Designing a minibinder for a Nudix hydrolase domain

A glutamate on a target helix, lying within reach of two binder arginines, marks this site on a Nudix hydrolase domain-containing protein from Lactobacillales. The binder has 71 residues. Every structure and binding effect described here is computed, and none is measured.

Target sequence: MGDEMMKDEIYHRVFGVYGIYYRQEQGLLVISKTSGPYANRLDLPGGSMAEGEGLDDTLRREFLEETGMQLINYQQLGITSFRYPWRFETFTINNHIAVFNLVQQVHGNVAEKVREFPGQDSKGALFVKLADITPENSSPLVLKAKKFIQNNEFDFADTILQEWQVL

Starting binder: QRRFRTLAELMTYAAVAIVENARNGTPYERAKVPGRAERLRRILNGQLADPENTSPEVLRAARRLLRLLAQ

Predicted starting complex, target first:
Amino acid sequence: MGDEMMKDEIYHRVFGVYGIYYRQEQGLLVISKTSGPYANRLDLPGGSMAEGEGLDDTLRREFLEETGMQLINYQQLGITSFRYPWRFETFTINNHIAVFNLVQQVHGNVAEKVREFPGQDSKGALFVKLADITPENSSPLVLKAKKFIQNNEFDFADTILQEWQVL
Amino acid sequence: QRRFRTLAELMTYAAVAIVENARNGTPYERAKVPGRAERLRRILNGQLADPENTSPEVLRAARRLLRLLAQ
């Protein structure tokens, strides 16, 4: 029988806090990712907790860092997870746990101008019309946000993808 | 709640958090510092580039924090 009963599924568990900010005339606020499993895809502003941070601290800091805007008011929606094949170090499966927050009020503008500079590492944040959000160009978090906006109801069911292509 | 009532306070918190990670962070956290610092520098410079729509408090903070992040 030997020792080959299971193949190695080694889970990378990551936890983050994210904001959904939607303006009917402008669309959904997203960021362009440059690294990680969502590289070269649209993602939600947010990220992992720094040492000593609570969920509120994390969201406010990440929102500023990624969008240039000050988060004023939001309502926490809840938490769900995303699992998919992704090879990173010794890990073979990514397990992304995400807290979703409905952003109700911000101060400031999306502050980043696109510069004519080759090799620029970030486009920053931008508003994208829902029609321009696709499975091919976005993280599964953005797709959850799109459906929430369309249905006015957040689907907290876990997401399991059989395949995931890092772009 | 550690509440950031103003943009200047939030920018300050973000800059201090980056400096703390550079100084006392784990190897993983320290590896993230250059990217985080670059993003925050862009935000601070964005405030300075739009002085007509930016409060004096935010302008002063942006200049101070750019110096802090340059260390």

At the start, binder Arg36 and Arg39 form salt bridges with that glutamate, Glu65, while binder Arg2 and Arg3 pair with target Asp57. Binder Phe4, Leu7, Leu10, Tyr13 and Ile43 rest against a stretch of the target from Arg60 to Gln70. All substitutions are in the binder, and each variant is compared with the parent sequence, the best design up to that point.

1. Q: What do A14V in the first helix and E29D in the second do together? A: Predicted binding is improved, and both are kept. Ala14 only grazes target Arg61, Leu64 and Glu65, whereas the larger valine packs against Arg61 and Glu65. Glu29 lies near the like-charged target Glu51, while the shorter aspartate has no lasting contact. Better packing or less repulsion could be responsible.

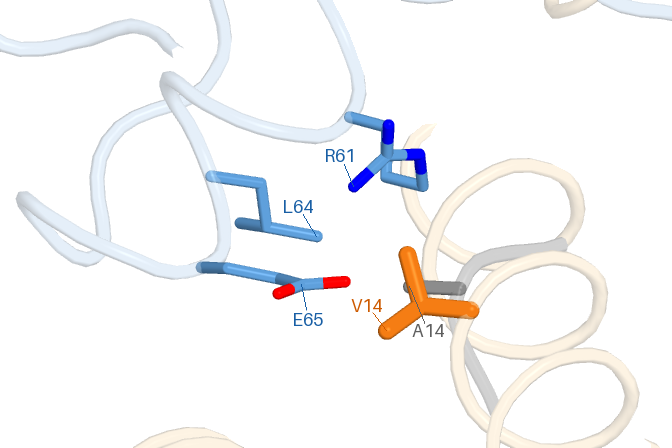
A14V beside target Arg61, Leu64 and Glu65, with the old side chain gray, the new one orange and target residues blue. Dashes in these pictures mark polar contacts in a single prediction; the text follows the consensus of the predictions, so the two can differ.

2. Q: How does I43V, in the second helix, fare? A: It is predicted to improve binding and is carried forward. Valine keeps isoleucine's contacts with target Leu64 and Gly68 but leaves Glu65, where binder Arg39 gains packing and a salt bridge the parent sequence lacks. The smaller side chain may make room for that pairing.

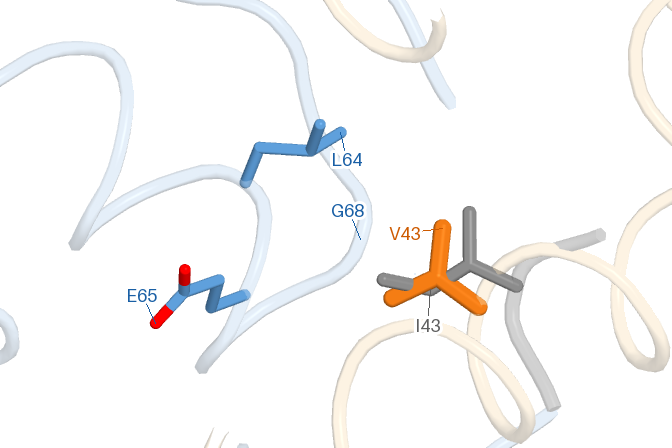
I43V with target Leu64, Glu65 and Gly68.

3. Q: What happens with T54Y, in a loop? A: Predicted binding is reduced, so threonine stays. It has no regular target contact, and tyrosine merely brushes target His107, Gly108 and Asn109. These contacts do not explain the decline.

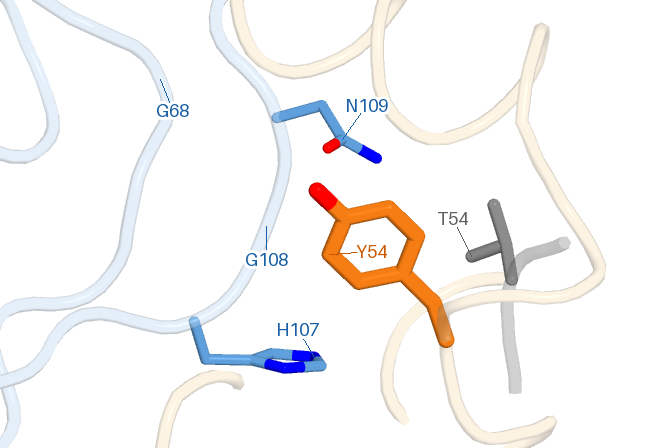
T54Y with target Gly68, His107, Gly108 and Asn109.

4. Q: What comes of R3K in the opening loop with L10A in the first helix? A: The pair is predicted to impair binding greatly and is discarded. Arg3's salt bridge to target Asp57 gives way to lysine's faint contact with Arg60. Alanine scarcely reaches target Leu64 and Gln70, where leucine packs on Arg60 and Leu64. The binder shifts, and its Tyr13 loses a hydrogen bond to target Glu53. Either substitution could be the cause.

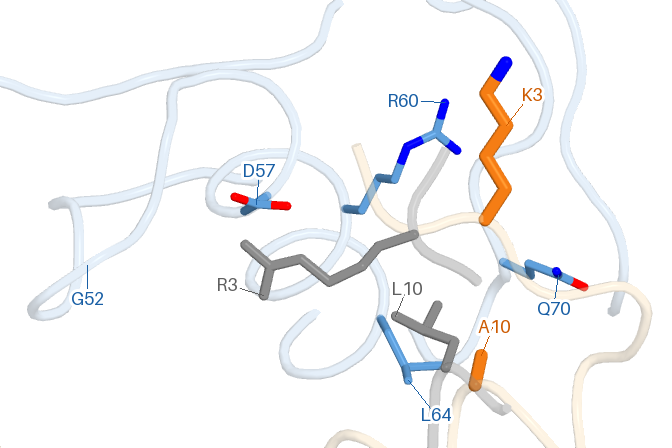
R3K and L10A with target Asp57, Arg60, Leu64 and Gln70.

5. Q: How do R2N in the opening loop and Y28R in the second helix perform? A: Predicted binding is sharply reduced, and neither is kept. In this parent sequence, Arg2 lies against target Arg60 despite their like charges, and Tyr28 skims target Ser48. The variant binds in a different modelled orientation, with Asn2 hydrogen-bonded to the backbone of target Glu112 and Arg28 lacking a consistent partner.

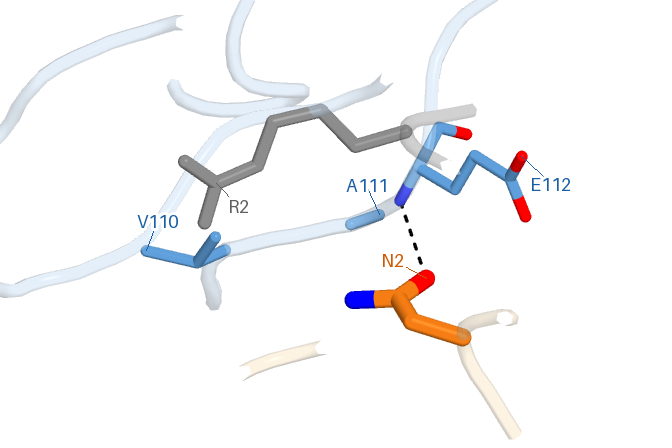
R2N near target Val110, Ala111 and Glu112, with the old binder overlaid on the new pose.

6. Q: What about Y28W with R39K, both in the second helix? A: They are predicted to impair binding severely and are dropped. Tyr28 lightly touches target Ser48, and Arg39 packs and pairs with target Glu65, but the variant cannot be placed reliably. Lysine keeps the charge without arginine's broad hydrogen-bonding group, though the bulkier tryptophan could equally be responsible.

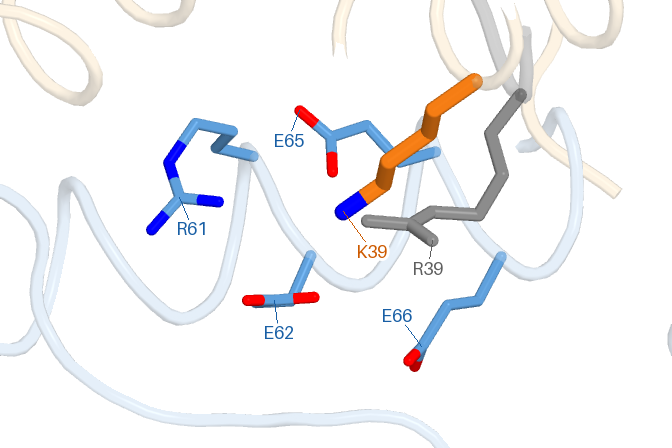
R39K overlaid on the parent's pose, with target Arg61, Glu62, Glu65 and Glu66.

7. Q: What does N21H do in the first helix? A: Predicted binding is improved, and histidine joins the parent sequence. Asparagine has no persistent contact, while the ring just reaches target Ala50 and Glu51. So light a touch explains the gain only weakly.

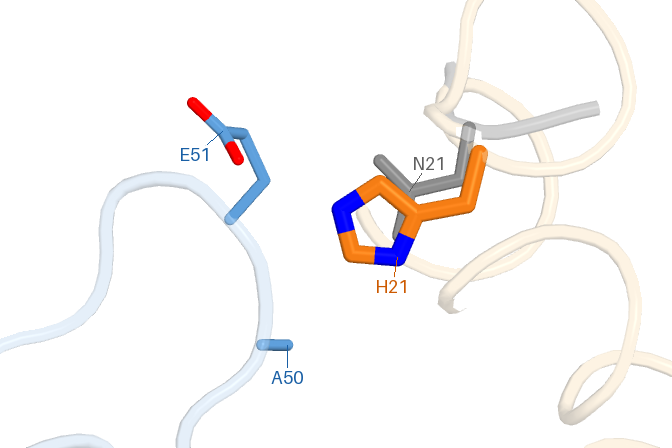
N21H beside target Ala50 and Glu51.

8. Q: What follows from R42N, in the second helix? A: Predicted binding is greatly reduced, so arginine remains. Arg42 packs against target Val114, whereas asparagine meets Phe117 in a shifted pose, and binder Phe4 loses contact with target Arg60. The long arginine may help set the binder's position.

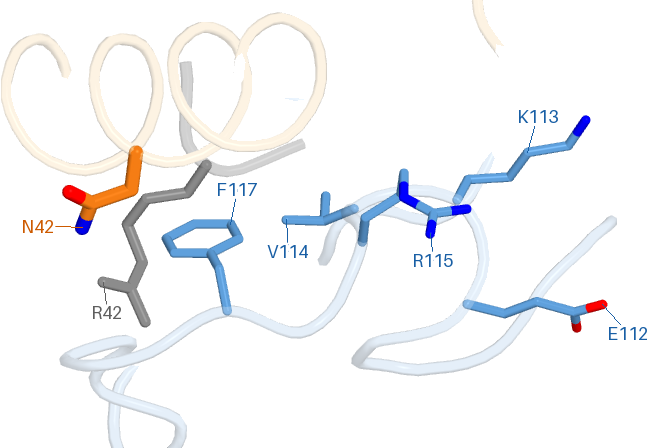
R42N with target Val114, Arg115 and Phe117.

9. Q: And R42L at the same position? A: This is predicted to impair binding heavily and is set aside. Arginine's packing on target Val114 is replaced by an uncertain binding mode. A hydrophobic side chain alone seems insufficient here.

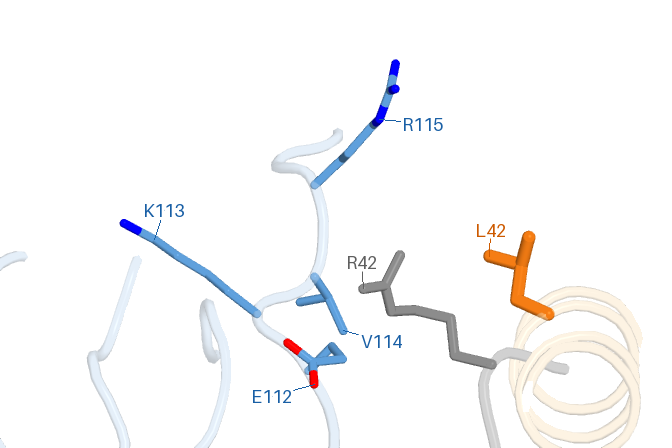
R42L overlaid on the parent's pose, near target Lys113, Val114 and Arg115.

10. Q: What is the effect of R36S, in the second helix? A: Predicted binding is much reduced, and the variant is rejected. Arg36 packs on target Arg61 and Glu65 and forms a salt bridge with the latter. With the short, neutral serine, no dependable pose emerges. Those contacts apparently outweigh any repulsion between Arg36 and target Arg61.

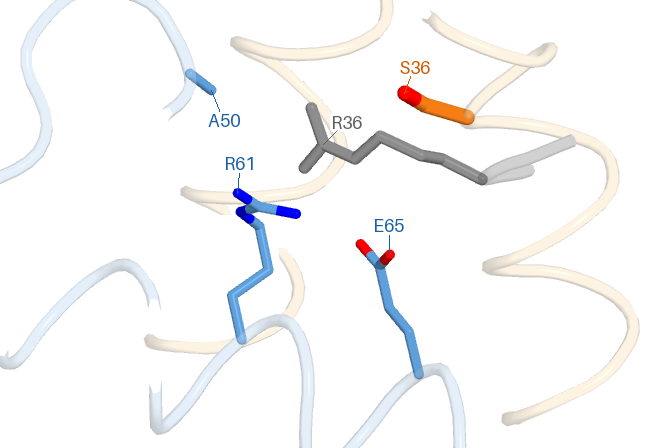
R36S overlaid on the parent's pose, with target Ala50, Arg61 and Glu65.

11. Q: How does R39H, one turn along, turn out? A: It is predicted to impair binding greatly and is not retained. Arg39 here bridges to both Glu65 and Asp121 of the target, while the variant's placement is unresolved. Histidine, shorter and usually uncharged, probably cannot serve these acids.

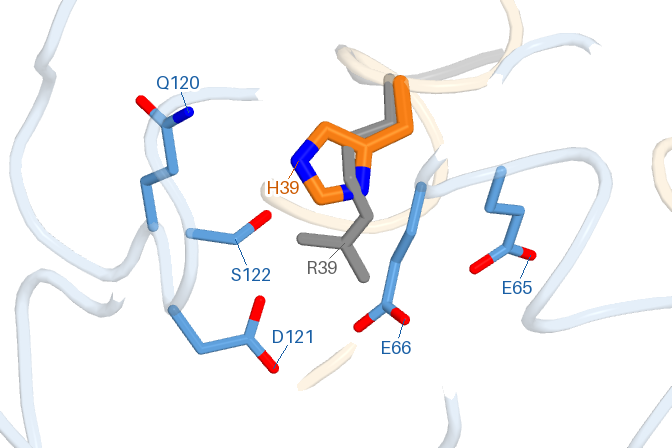
R39H overlaid on the parent's pose, with target Glu65, Glu66 and Asp121.

12. Q: What does Y28V do in the second helix? A: Predicted binding is steeply reduced, so tyrosine stays. In the current parent sequence it hydrogen-bonds to target Ser48, and the variant has no trustworthy pose. Valine lacks both the reach and the hydroxyl, either of which may matter.

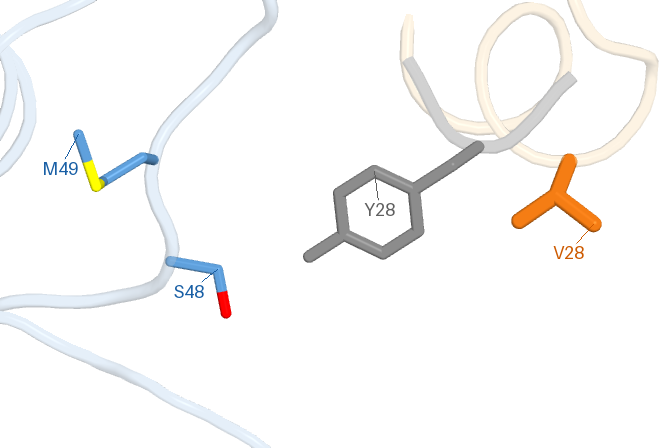
Y28V overlaid on the parent's pose, beside target Ser48 and Met49.

13. Q: What happens with R2N on its own? A: It is predicted to impair binding severely and is discarded. Arg2 now forms a salt bridge with target Asp57, which neutral asparagine cannot do, and the variant's position is uncertain. This substitution may therefore have contributed in variant 5, although Arg2's partner differs between models.

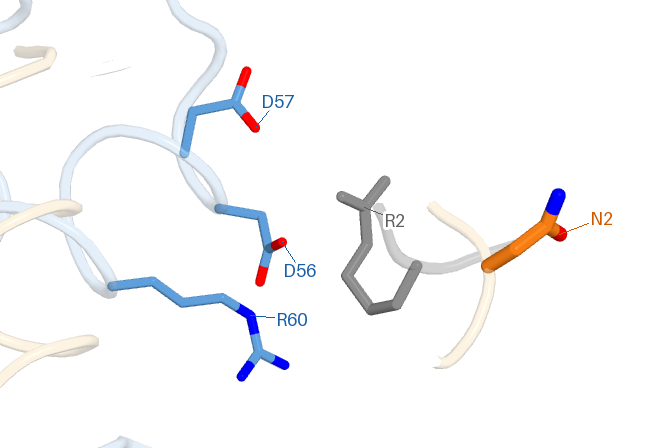
R2N overlaid on the parent's pose, with target Asp56, Asp57 and Arg60.

14. Q: What do R39F and L40I do, side by side in the second helix? A: Predicted binding is greatly reduced, and both are dropped. Arg39 pairs with target Glu65 and Asp121, and Leu40 grazes target Leu64; the variant yields no reliable complex. Losing the salt bridges would fit the histidine result, but isoleucine's share is unknown.

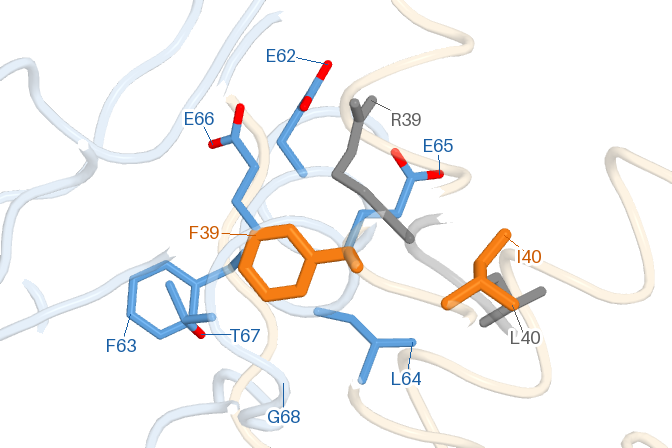
R39F and L40I overlaid on the parent's pose, with target Leu64, Glu65 and Glu66.

15. Q: How does R42W fare in the second helix? A: It is predicted to impair binding sharply, so Arg42 stays. Tryptophan gives up the packing on target Val114 and only brushes Arg115 and Gly124. Together with asparagine and leucine, it suggests that arginine's length, flexibility or charge is needed.

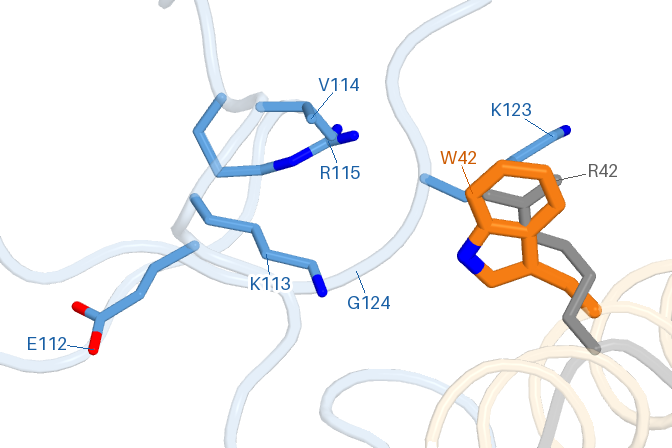
R42W with target Val114, Arg115 and Gly124.

16. Q: What results from R36L, in the same helix? A: Predicted binding is heavily reduced, and leucine is not adopted. Arg36 packs on target Arg61 and pairs with Glu65, whereas the variant cannot be positioned with confidence. Leucine offers more packing surface than serine, but both lack the reach and charge that Glu65 seems to require.

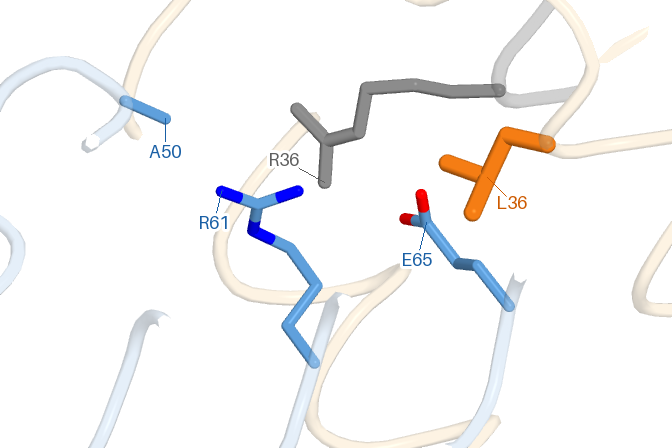
R36L overlaid on the parent's pose, with target Ala50, Arg61 and Glu65.

17. Q: What does A17Q do in the first helix? A: It is predicted to improve binding and is kept. Alanine makes no stable contact, while glutamine hydrogen-bonds to target Glu53, and binder Asp29 gains packing on target Glu51. The longer side chain probably helps by bringing an amide donor to the acid.

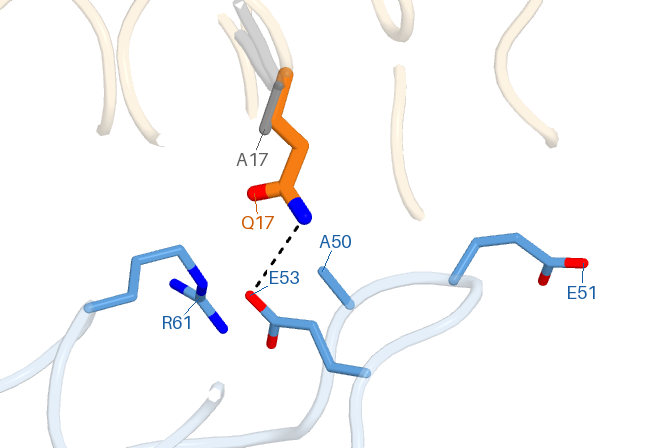
A17Q with target Ala50, Glu51, Glu53 and Arg61.

The best design overall is variant 17, carrying A14V, A17Q, N21H, E29D and I43V. Its predicted binding is greatly improved over the start, and its interface is modelled with confidence.

Final binder: QRRFRTLAELMTYVAVQIVEHARNGTPYDRAKVPGRAERLRRVLNGQLADPENTSPEVLRAARRLLRLLAQ

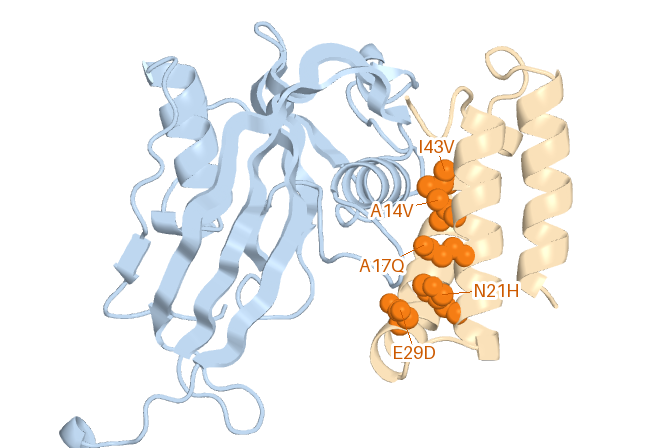
The final complex, with the target pale blue, the binder pale orange and side chains that differ from the start as orange spheres.

For this target, the predictions favor arginines at binder positions 36 and 39, both paired with target Glu65, and an arginine-rich opening loop facing target Asp57. They also favor keeping Arg2 and Arg42, although neither is among the final model's main contacts. Nonpolar packing comes from binder Phe4, Leu7, Leu10, Val14 and Val43, spread over target Arg60, Arg61, Leu64, Glu65, Gly68 and Gln70, with valine preferred to isoleucine at 43. The evidence for Arg3, Leu10, Val14 and Asp29 comes only from paired substitutions.

Around this patch, the predictions favor hydrogen-bonding side chains: binder Tyr13 and Gln17 to target Glu53, and binder Tyr28 to target Ser48. Binder Asp29 bonds to the backbone of target Glu51 despite the like charge, and histidine is preferred to asparagine at binder position 21. The substitutions to avoid are neutral replacements for the arginines at 2, 36, 39 and 42, a small nonpolar residue in place of Tyr28, and tyrosine at 54.